Target, a bacterial TonB C-terminal domain-containing protein: MREHFTYIRDRIMNNISYPQTARKMGWSGKVTISFVICENGDAEDIKIIQSSGFGILDRSAVETVKKVLPFPEPPLRAEIVIPVVYRLN

Starting design, a 77-residue minibinder: NNDPAMSLPSMIKKAERFERRAKKLTTIAELDFAFEVYENQKEVFRDKTSDEKKKKEADELFEKAKKAYEKRKKELQ

The predicted pose of the binder on its target:
Amino acid sequence: MREHFTYIRDRIMNNISYPQTARKMGWSGKVTISFVICENGDAEDIKIIQSSGFGILDRSAVETVKKVLPFPEPPLRAEIVIPVVYRLN
Amino acid sequence: NNDPAMSLPSMIKKAERFERRAKKLTTIAELDFAFEVYENQKEVFRDKTSDEKKKKEADELFEKAKKAYEKRKKELQ
């Protein structure tokens, strides 16, 4: 059964795209982002709490959060922390 | 480890915040969401720290918070 948190994480993860320049350069890593989900489904205070080491990957993760707004309205305001992994296969 | 938001003091604060919220939340949907958010924050901390003592302390904080969650959920049923 899906919960509000799982939906938020899945929506972000399903909309991540690997920046083409980073793919061509072989850059990979994990960026951990945080944001506050608001009662109206908006996100505030989007920030990187652990960088991947590559600004283009970090920016891609932040832009993905913005792209999928608004989320379905959560039961309450909360700080969401999401690790986003960029891995080459 | 080096990130204040993912430090042991931050984890103590987040556990205490959850426990305070659990006493005030009036619906299971709110309580479950708040607990899932906290649980995820603890798992992220655990994945980032290599210090086994800090991991154990975070697990102890989580178990206390989980008891508060379960107690409140029973009250709301």

The site on the target comprised a helix (H4, F5, I8), a loop (P74, P75, L76) and strands carrying T32, I49, Q50, A78 to V81 and P83. The binder lay across it mainly through helix 2, with additions from helix 1 and its loops. All structures and binding outcomes described here were computed by structure prediction rather than measured. Each mutant was made from the best design so far and compared with it, and only improvements were carried forward.

## Mutant 1

In silico, the affinity of L25→I + E36→R + V44→W fell far below that of the starting design. The mutant could not be placed reliably on the target. Binder L25 had rested on target L76, binder E36 had sat near the like-charged target E3, and binder V44 had covered target V81 and P83. Tryptophan may have been too bulky for that strand surface, although no change was isolated.

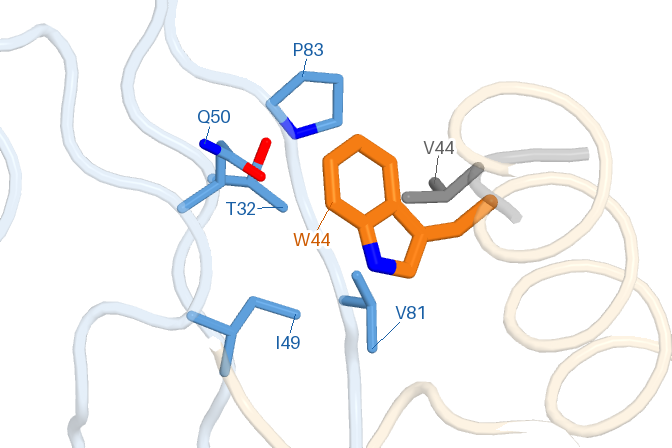
V44→W near target T32, I49, Q50, V81 and P83, with the old side chain gray, the new one orange and target residues blue. Here and below, any dashes link polar atoms that lie close in one sampled model; a bond that most other predictions lack is treated as absent in the text.

## Mutant 2

Predicted affinity after R21→F + A29→W + V37→M stood far below that of the starting design. No dependable complex emerged. Phenylalanine could not replace the hydrogen bond from binder R21 to the backbone of target R77. The other changes enlarged small helix 2 side chains beside target P75 and A78, possibly crowding the interface.

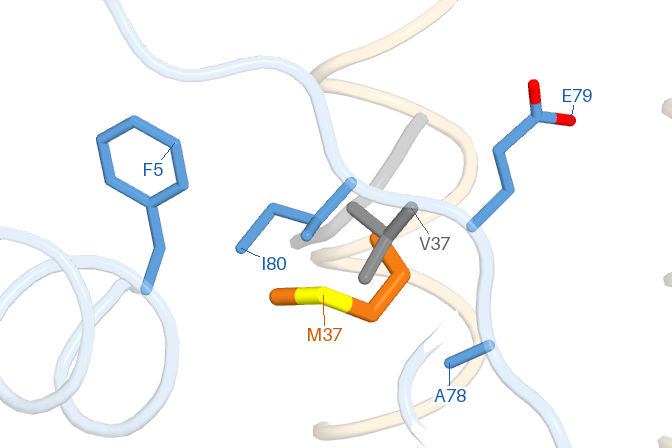
V37→M beside target F5, A78, E79 and I80.

## Mutant 3

When A5→I + E30→N + F33→Y was put into the binder, computed affinity dropped sharply. The binding arrangement became uncertain. Binder A5 had grazed target I49, and binder E30 had leaned on target P75 and L76. Binder F33 had nestled among target H4, F5, I8, P74, P75, L76 and A78, a largely nonpolar pocket that may have been a poor home for tyrosine's hydroxyl.

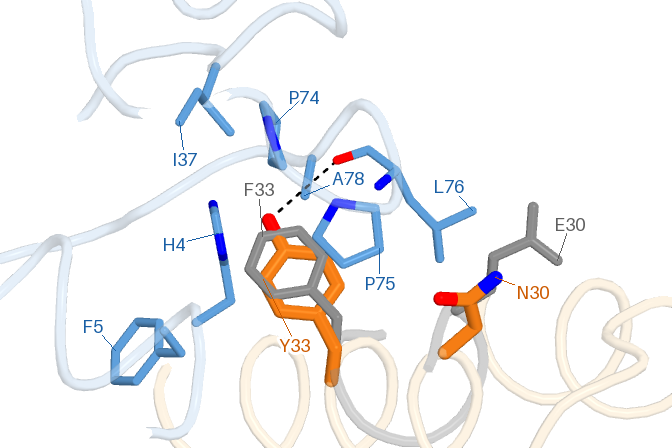
F33→Y and E30→N with target H4, F5, I37, P74, P75, L76 and A78.

## Mutant 4

With E30→Q + Q41→H installed, the design was predicted to be a superior binder. Binder Q30 kept the contacts with target P75 and L76 while shedding a charge. Binder H41 retained the hydrogen bond to the backbone of target E79 and also lay against E79 and V81, suggesting that its ring supplied both a polar group and a packing surface. Binder E39 gained a salt bridge to target R2. Both changes were carried forward.

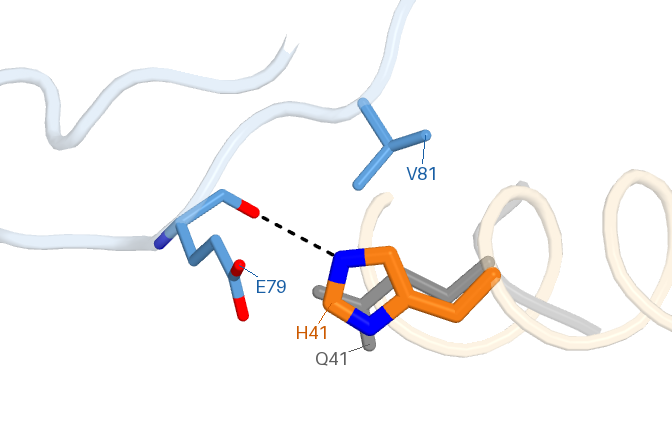
Q41→H beside target E79 and V81.

## Mutant 5

According to the structural model, D3→N + K14→R + N40→S increased binding over mutant 4. Binder R14, in helix 1, preserved the salt bridge to target E79, while binder N3 lost a faint contact with target I49. Binder S40 still touched target F5 but lacked asparagine's hydrogen bond to the backbone of target V81. These contacts did not explain the gain. All three changes were kept, making this the best design so far.

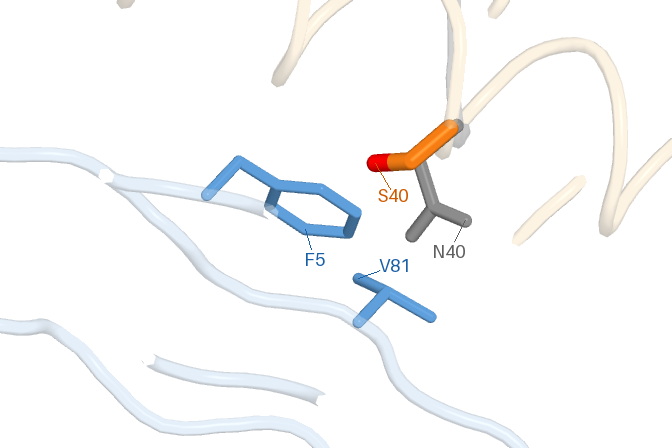
N40→S near target F5 and V81.

## Mutant 6

In silico, the affinity of R21→K + S40→D declined relative to the best design so far. Binder K21, like the arginine, only brushed target L76 and R77. Binder D40 stayed on target F5 and added a salt bridge to target R9, and binder Q30 and E36 gained backbone hydrogen bonds to target P75 and R2, respectively. The new contacts left the decline unexplained, though stripping water from a carboxylate beside F5 may have been costly.

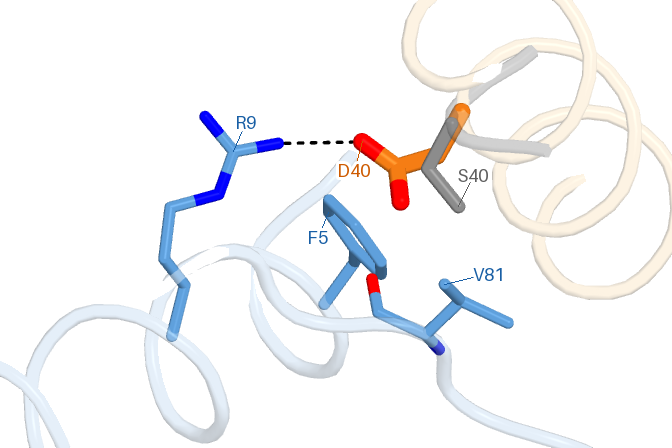
S40→D with target F5, R9 and V81.

## Mutant 7

Modelled affinity after F33→P stood far below that of the best design so far. No credible binding mode remained. Proline removed the ring that had reached between the target's helix and its P74 to L76 loop. Lacking a backbone NH, it probably also disturbed helix 2.

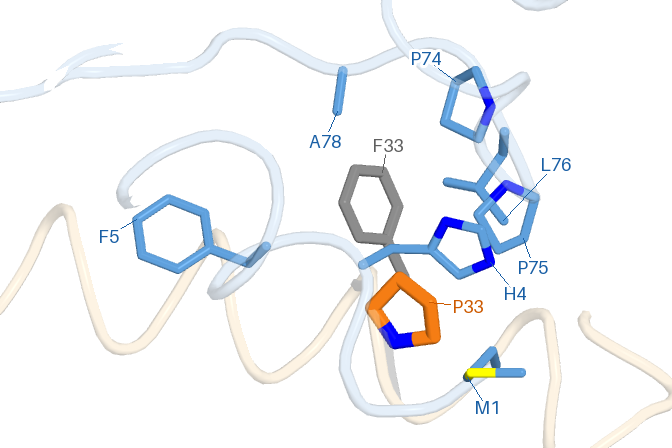
F33→P, laid onto the earlier design's pose, with target M1, H4, F5, P74, P75, L76 and A78.

## Mutant 8

When L25→K + D32→F + E36→R was introduced, predicted affinity fell steeply. The mutant found no reliable position on the target. Binder L25, D32 and E36 had touched target L76, R2 and F5, respectively. Lysine placed a charge by a leucine, and the other changes removed acids near target R2, so both packing and charge complementarity may have suffered.

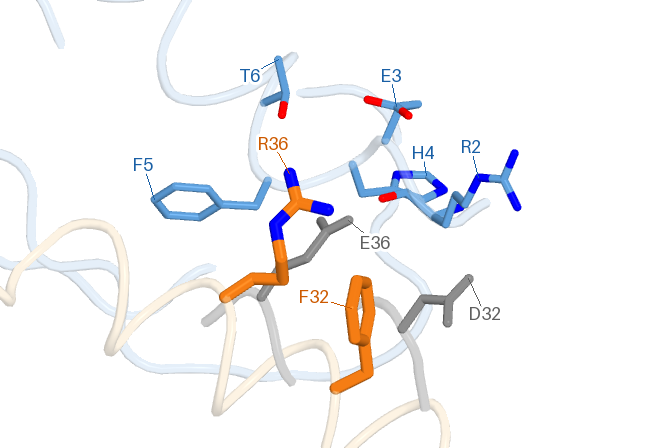
E36→R and D32→F, laid onto the earlier design's pose, with target R2, E3, H4, F5 and T6.

## Mutant 9

With L25→H + D32→S + F33→H installed, the design was expected to be a far inferior binder. Its placement was too uncertain to assign contacts. Histidines replaced two hydrophobic side chains that had both met target L76, and serine shortened the residue beside target R2. The loss of nonpolar surface was a plausible cause.

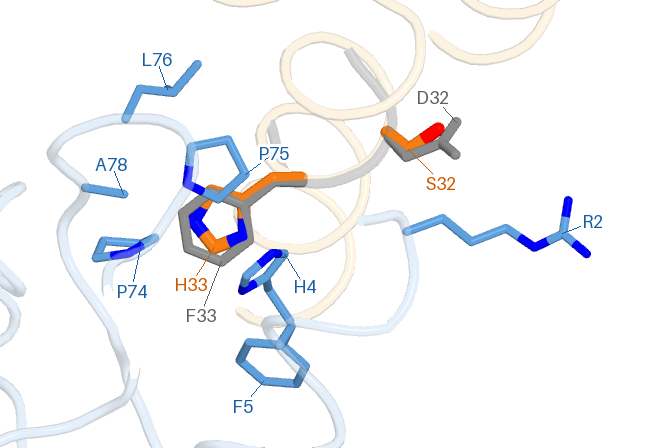
F33→H and D32→S, laid onto the earlier design's pose, with target R2, H4, F5, P74, P75, L76 and A78.

## Mutant 10

According to the structural model, E36→D + H41→L decreased binding. Binder D36 stayed on target F5 and formed a salt bridge with target R2. Binder L41 still touched target V81 but lost histidine's packing and backbone hydrogen bond with target E79. Binder M6 also left target V81, while binder S40 gained a hydrogen bond to that residue's backbone. The losses may have outweighed the new polar contacts.

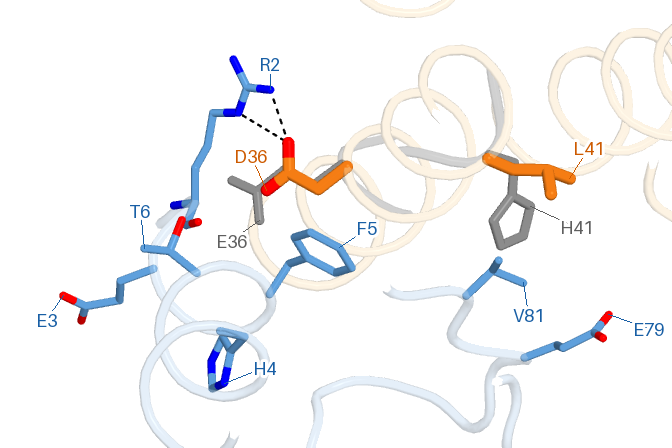
E36→D and H41→L with target R2, E3, H4, F5, T6, E79 and V81.

## Mutant 11

In silico, the affinity of Q30→W declined greatly relative to the best design so far. This change alone left no trustworthy complex. Glutamine, like glutamate before it, had fitted against target P75 and L76, where a broad, rigid indole probably lacked room.

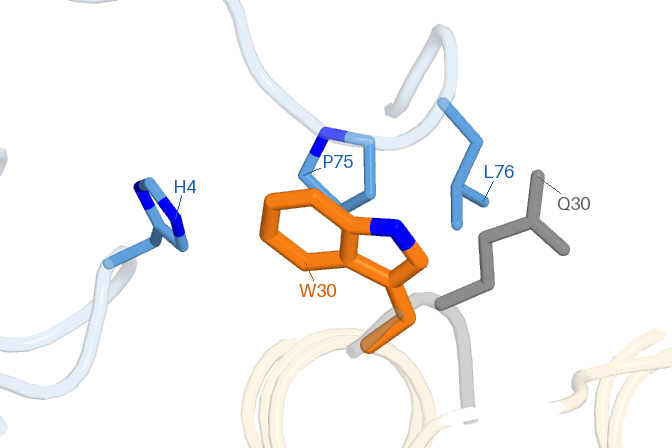
Q30→W beside target H4, P75 and L76.

## Mutant 12

Computed affinity after F33→I + E36→A + D47→E stood far below that of the best design so far. No convincing pose was obtained. The changes removed the aromatic ring from the target's pocket, trimmed the side chain on target F5 and lengthened the acid paired with target K30. Their separate effects could not be read from this mutant.

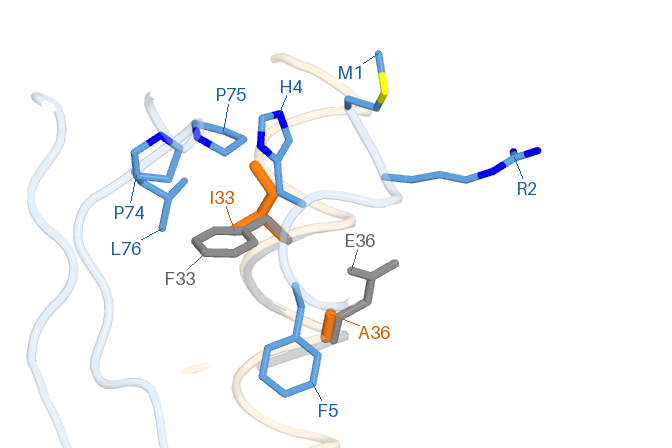
F33→I and E36→A, laid onto the earlier design's pose, with target M1, R2, H4, F5, P74, P75 and L76.

## Mutant 13

When A29→E + Q30→E was put into the binder, predicted affinity held about level. Binder E29 kept alanine's contact with target P75 and reached target H4, hydrogen bonding to it. The restored binder E30 lay on target P75 and L76 as glutamine had, while binder M6 lost touch with target V81. This edge of the site appeared to tolerate acids, but neither change was kept.

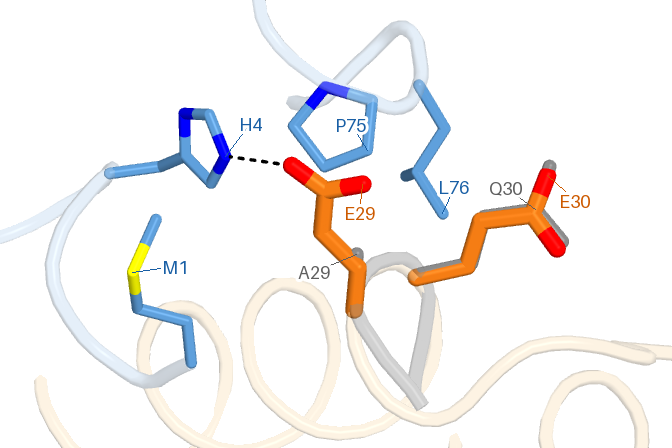
A29→E and Q30→E with target M1, H4, P75 and L76.

## Mutant 14

With F33→L + E36→M installed, the design was modelled as an inferior binder. Binder L33 touched target F5 but no longer reached target I8, I37 or P74, and binder M36 lay on target E3 and F5. Binder H41 lost its backbone hydrogen bond, binder M6 and V37 lost packing, and binder D32 approached the like-charged target E3. New backbone hydrogen bonds from binder Q30 and S40 apparently did not compensate for a less completely filled pocket.

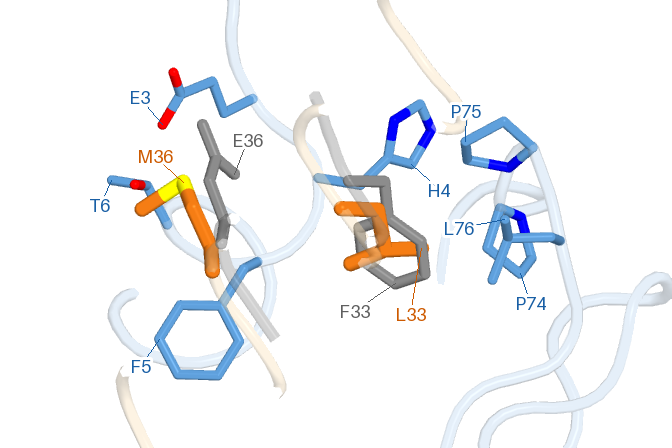
F33→L and E36→M with target E3, H4, F5, T6, P74, P75 and L76.

## Mutant 15

According to the structural model, R14→V + R21→I + F33→Y greatly decreased binding. The binder shifted on the target. Neither new helix 1 residue made a lasting contact, so the salt bridge to target E79 was gone. Binder Y33 retained only target I8 and P74, binder A29 and Q30 left target P75, and binder M6 left target V81. The missing charge pair and the added hydroxyl could each have contributed.

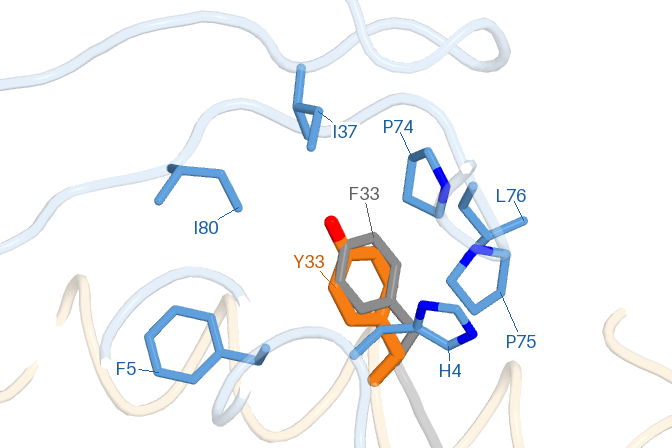
F33→Y with target H4, F5, I37, P74, P75, L76 and I80.

## Mutant 16

In silico, the affinity of K48→L improved over the best design so far. The lysine, in helix 2, had by then only skimmed target Q50, whereas leucine settled against it. A shorter, uncharged side chain probably covered the nonpolar stem of that glutamine better. The change was carried forward.

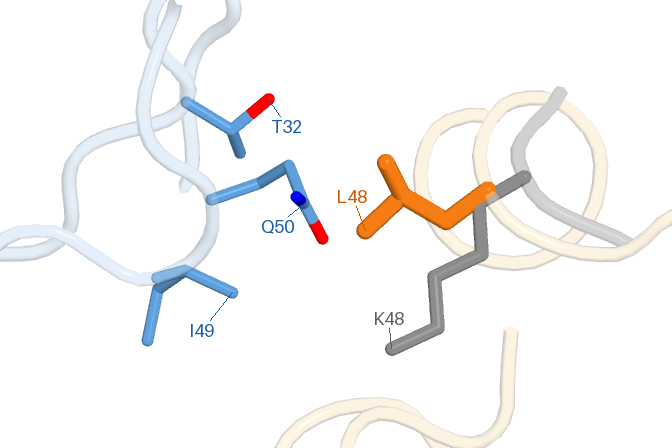
K48→L near target T32, I49 and Q50.

## Mutant 17

Predicted affinity after L25→I + Q30→L + D47→K stood far below that of mutant 16. The complex could not be modelled with confidence. The first two changes reshaped the binder's contacts with the target's P75 and L76 loop. The third put a positive charge where aspartate had formed a salt bridge with target K30, which may have turned attraction into repulsion.

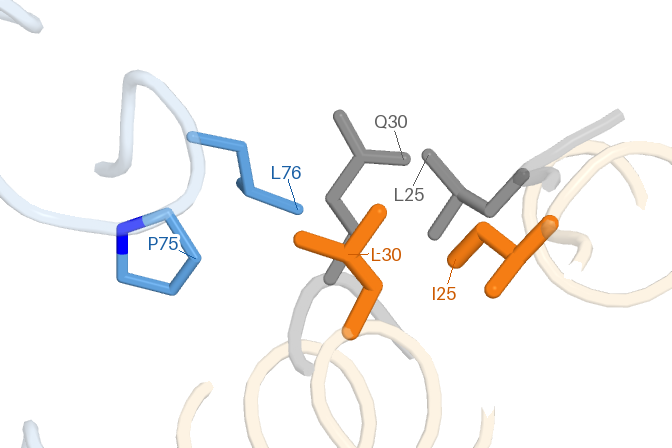
Q30→L and L25→I beside target P75 and L76.

## Mutant 18

When F33→I alone was introduced, computed affinity fell far below that of the best design so far. Binder I33 touched target H4, P75 and L76 but lost F5, I8, P74 and A78. Binder V37 picked up target F5, while binder L25 and Q30 slipped off target L76 and P75, respectively. Hydrophobicity without the reach of a flat ring seemed insufficient.

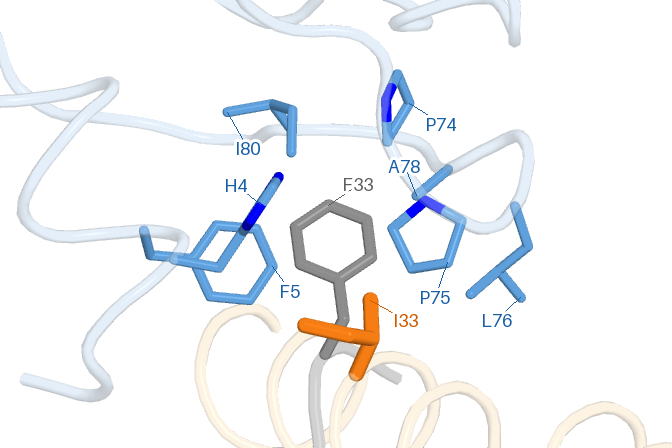
F33→I with target H4, F5, P74, P75, L76, A78 and I80.

## Mutant 19

With F33→H installed, the design was predicted to be a far inferior binder. Binder H33 kept target H4 and P74 to L76 but lost F5, I8 and A78. The smaller, more polar ring probably matched the hydrophobic pocket poorly.

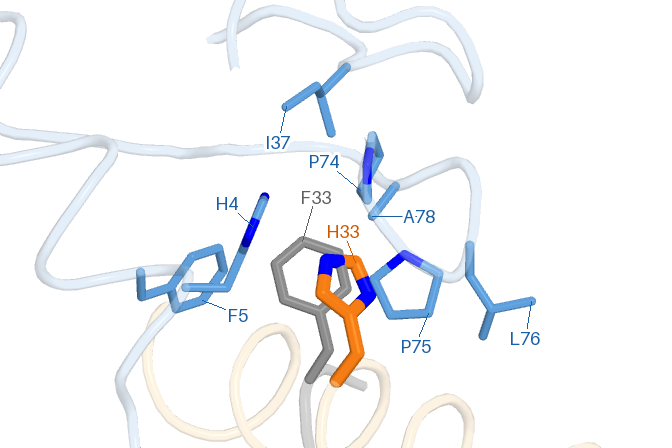
F33→H with target H4, F5, I37, P74, P75, L76 and A78.

## Final design and preferences of the site

The best design overall was mutant 16, carrying D3→N + K14→R + E30→Q + N40→S + Q41→H + K48→L. It had a confidently modelled interface and was predicted to bind far better than the starting design.

Final sequence: NNNPAMSLPSMIKRAERFERRAKKLTTIAQLDFAFEVYESHKEVFRDLTSDEKKKKEADELFEKAKKAYEKRKKELQ

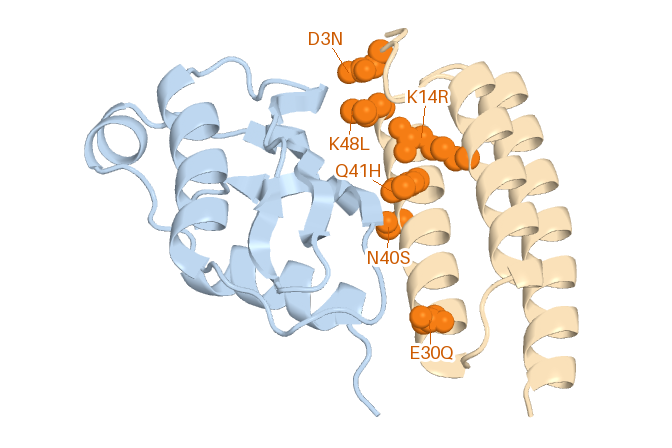
The final complex, with the target pale blue, the binder pale orange and side chains differing from the start as orange spheres.

Above all, the predictions favored phenylalanine at binder position 33, between target H4, F5, I8, P74 to L76 and A78. Proline, isoleucine and histidine each caused a large predicted loss alone, and mutants containing leucine or tyrosine there also declined. Beside target P75 and L76, binder position 30 accepted glutamine or glutamate but not tryptophan.

Along the target's strands, the predictions favored a side chain at binder 41 able both to pack and to hydrogen bond to the E79 backbone, as histidine did, and leucine over lysine at binder 48, against target Q50. The best design also held salt bridges from binder R14 to target E79 and binder D47 to target K30, a small neutral S40 on target F5, and nonpolar L25, V37 and V44 on target L76, A78 and V81, respectively. Those positions were varied only in combination, so their preferences were less certain.

The predictions argued against disturbing the phenylalanine and, more tentatively, against adding bulk at binder 37 or 44 or positive charge at binder 36 or 47. Extra salt bridges and hydrogen bonds did not by themselves secure better predicted binding.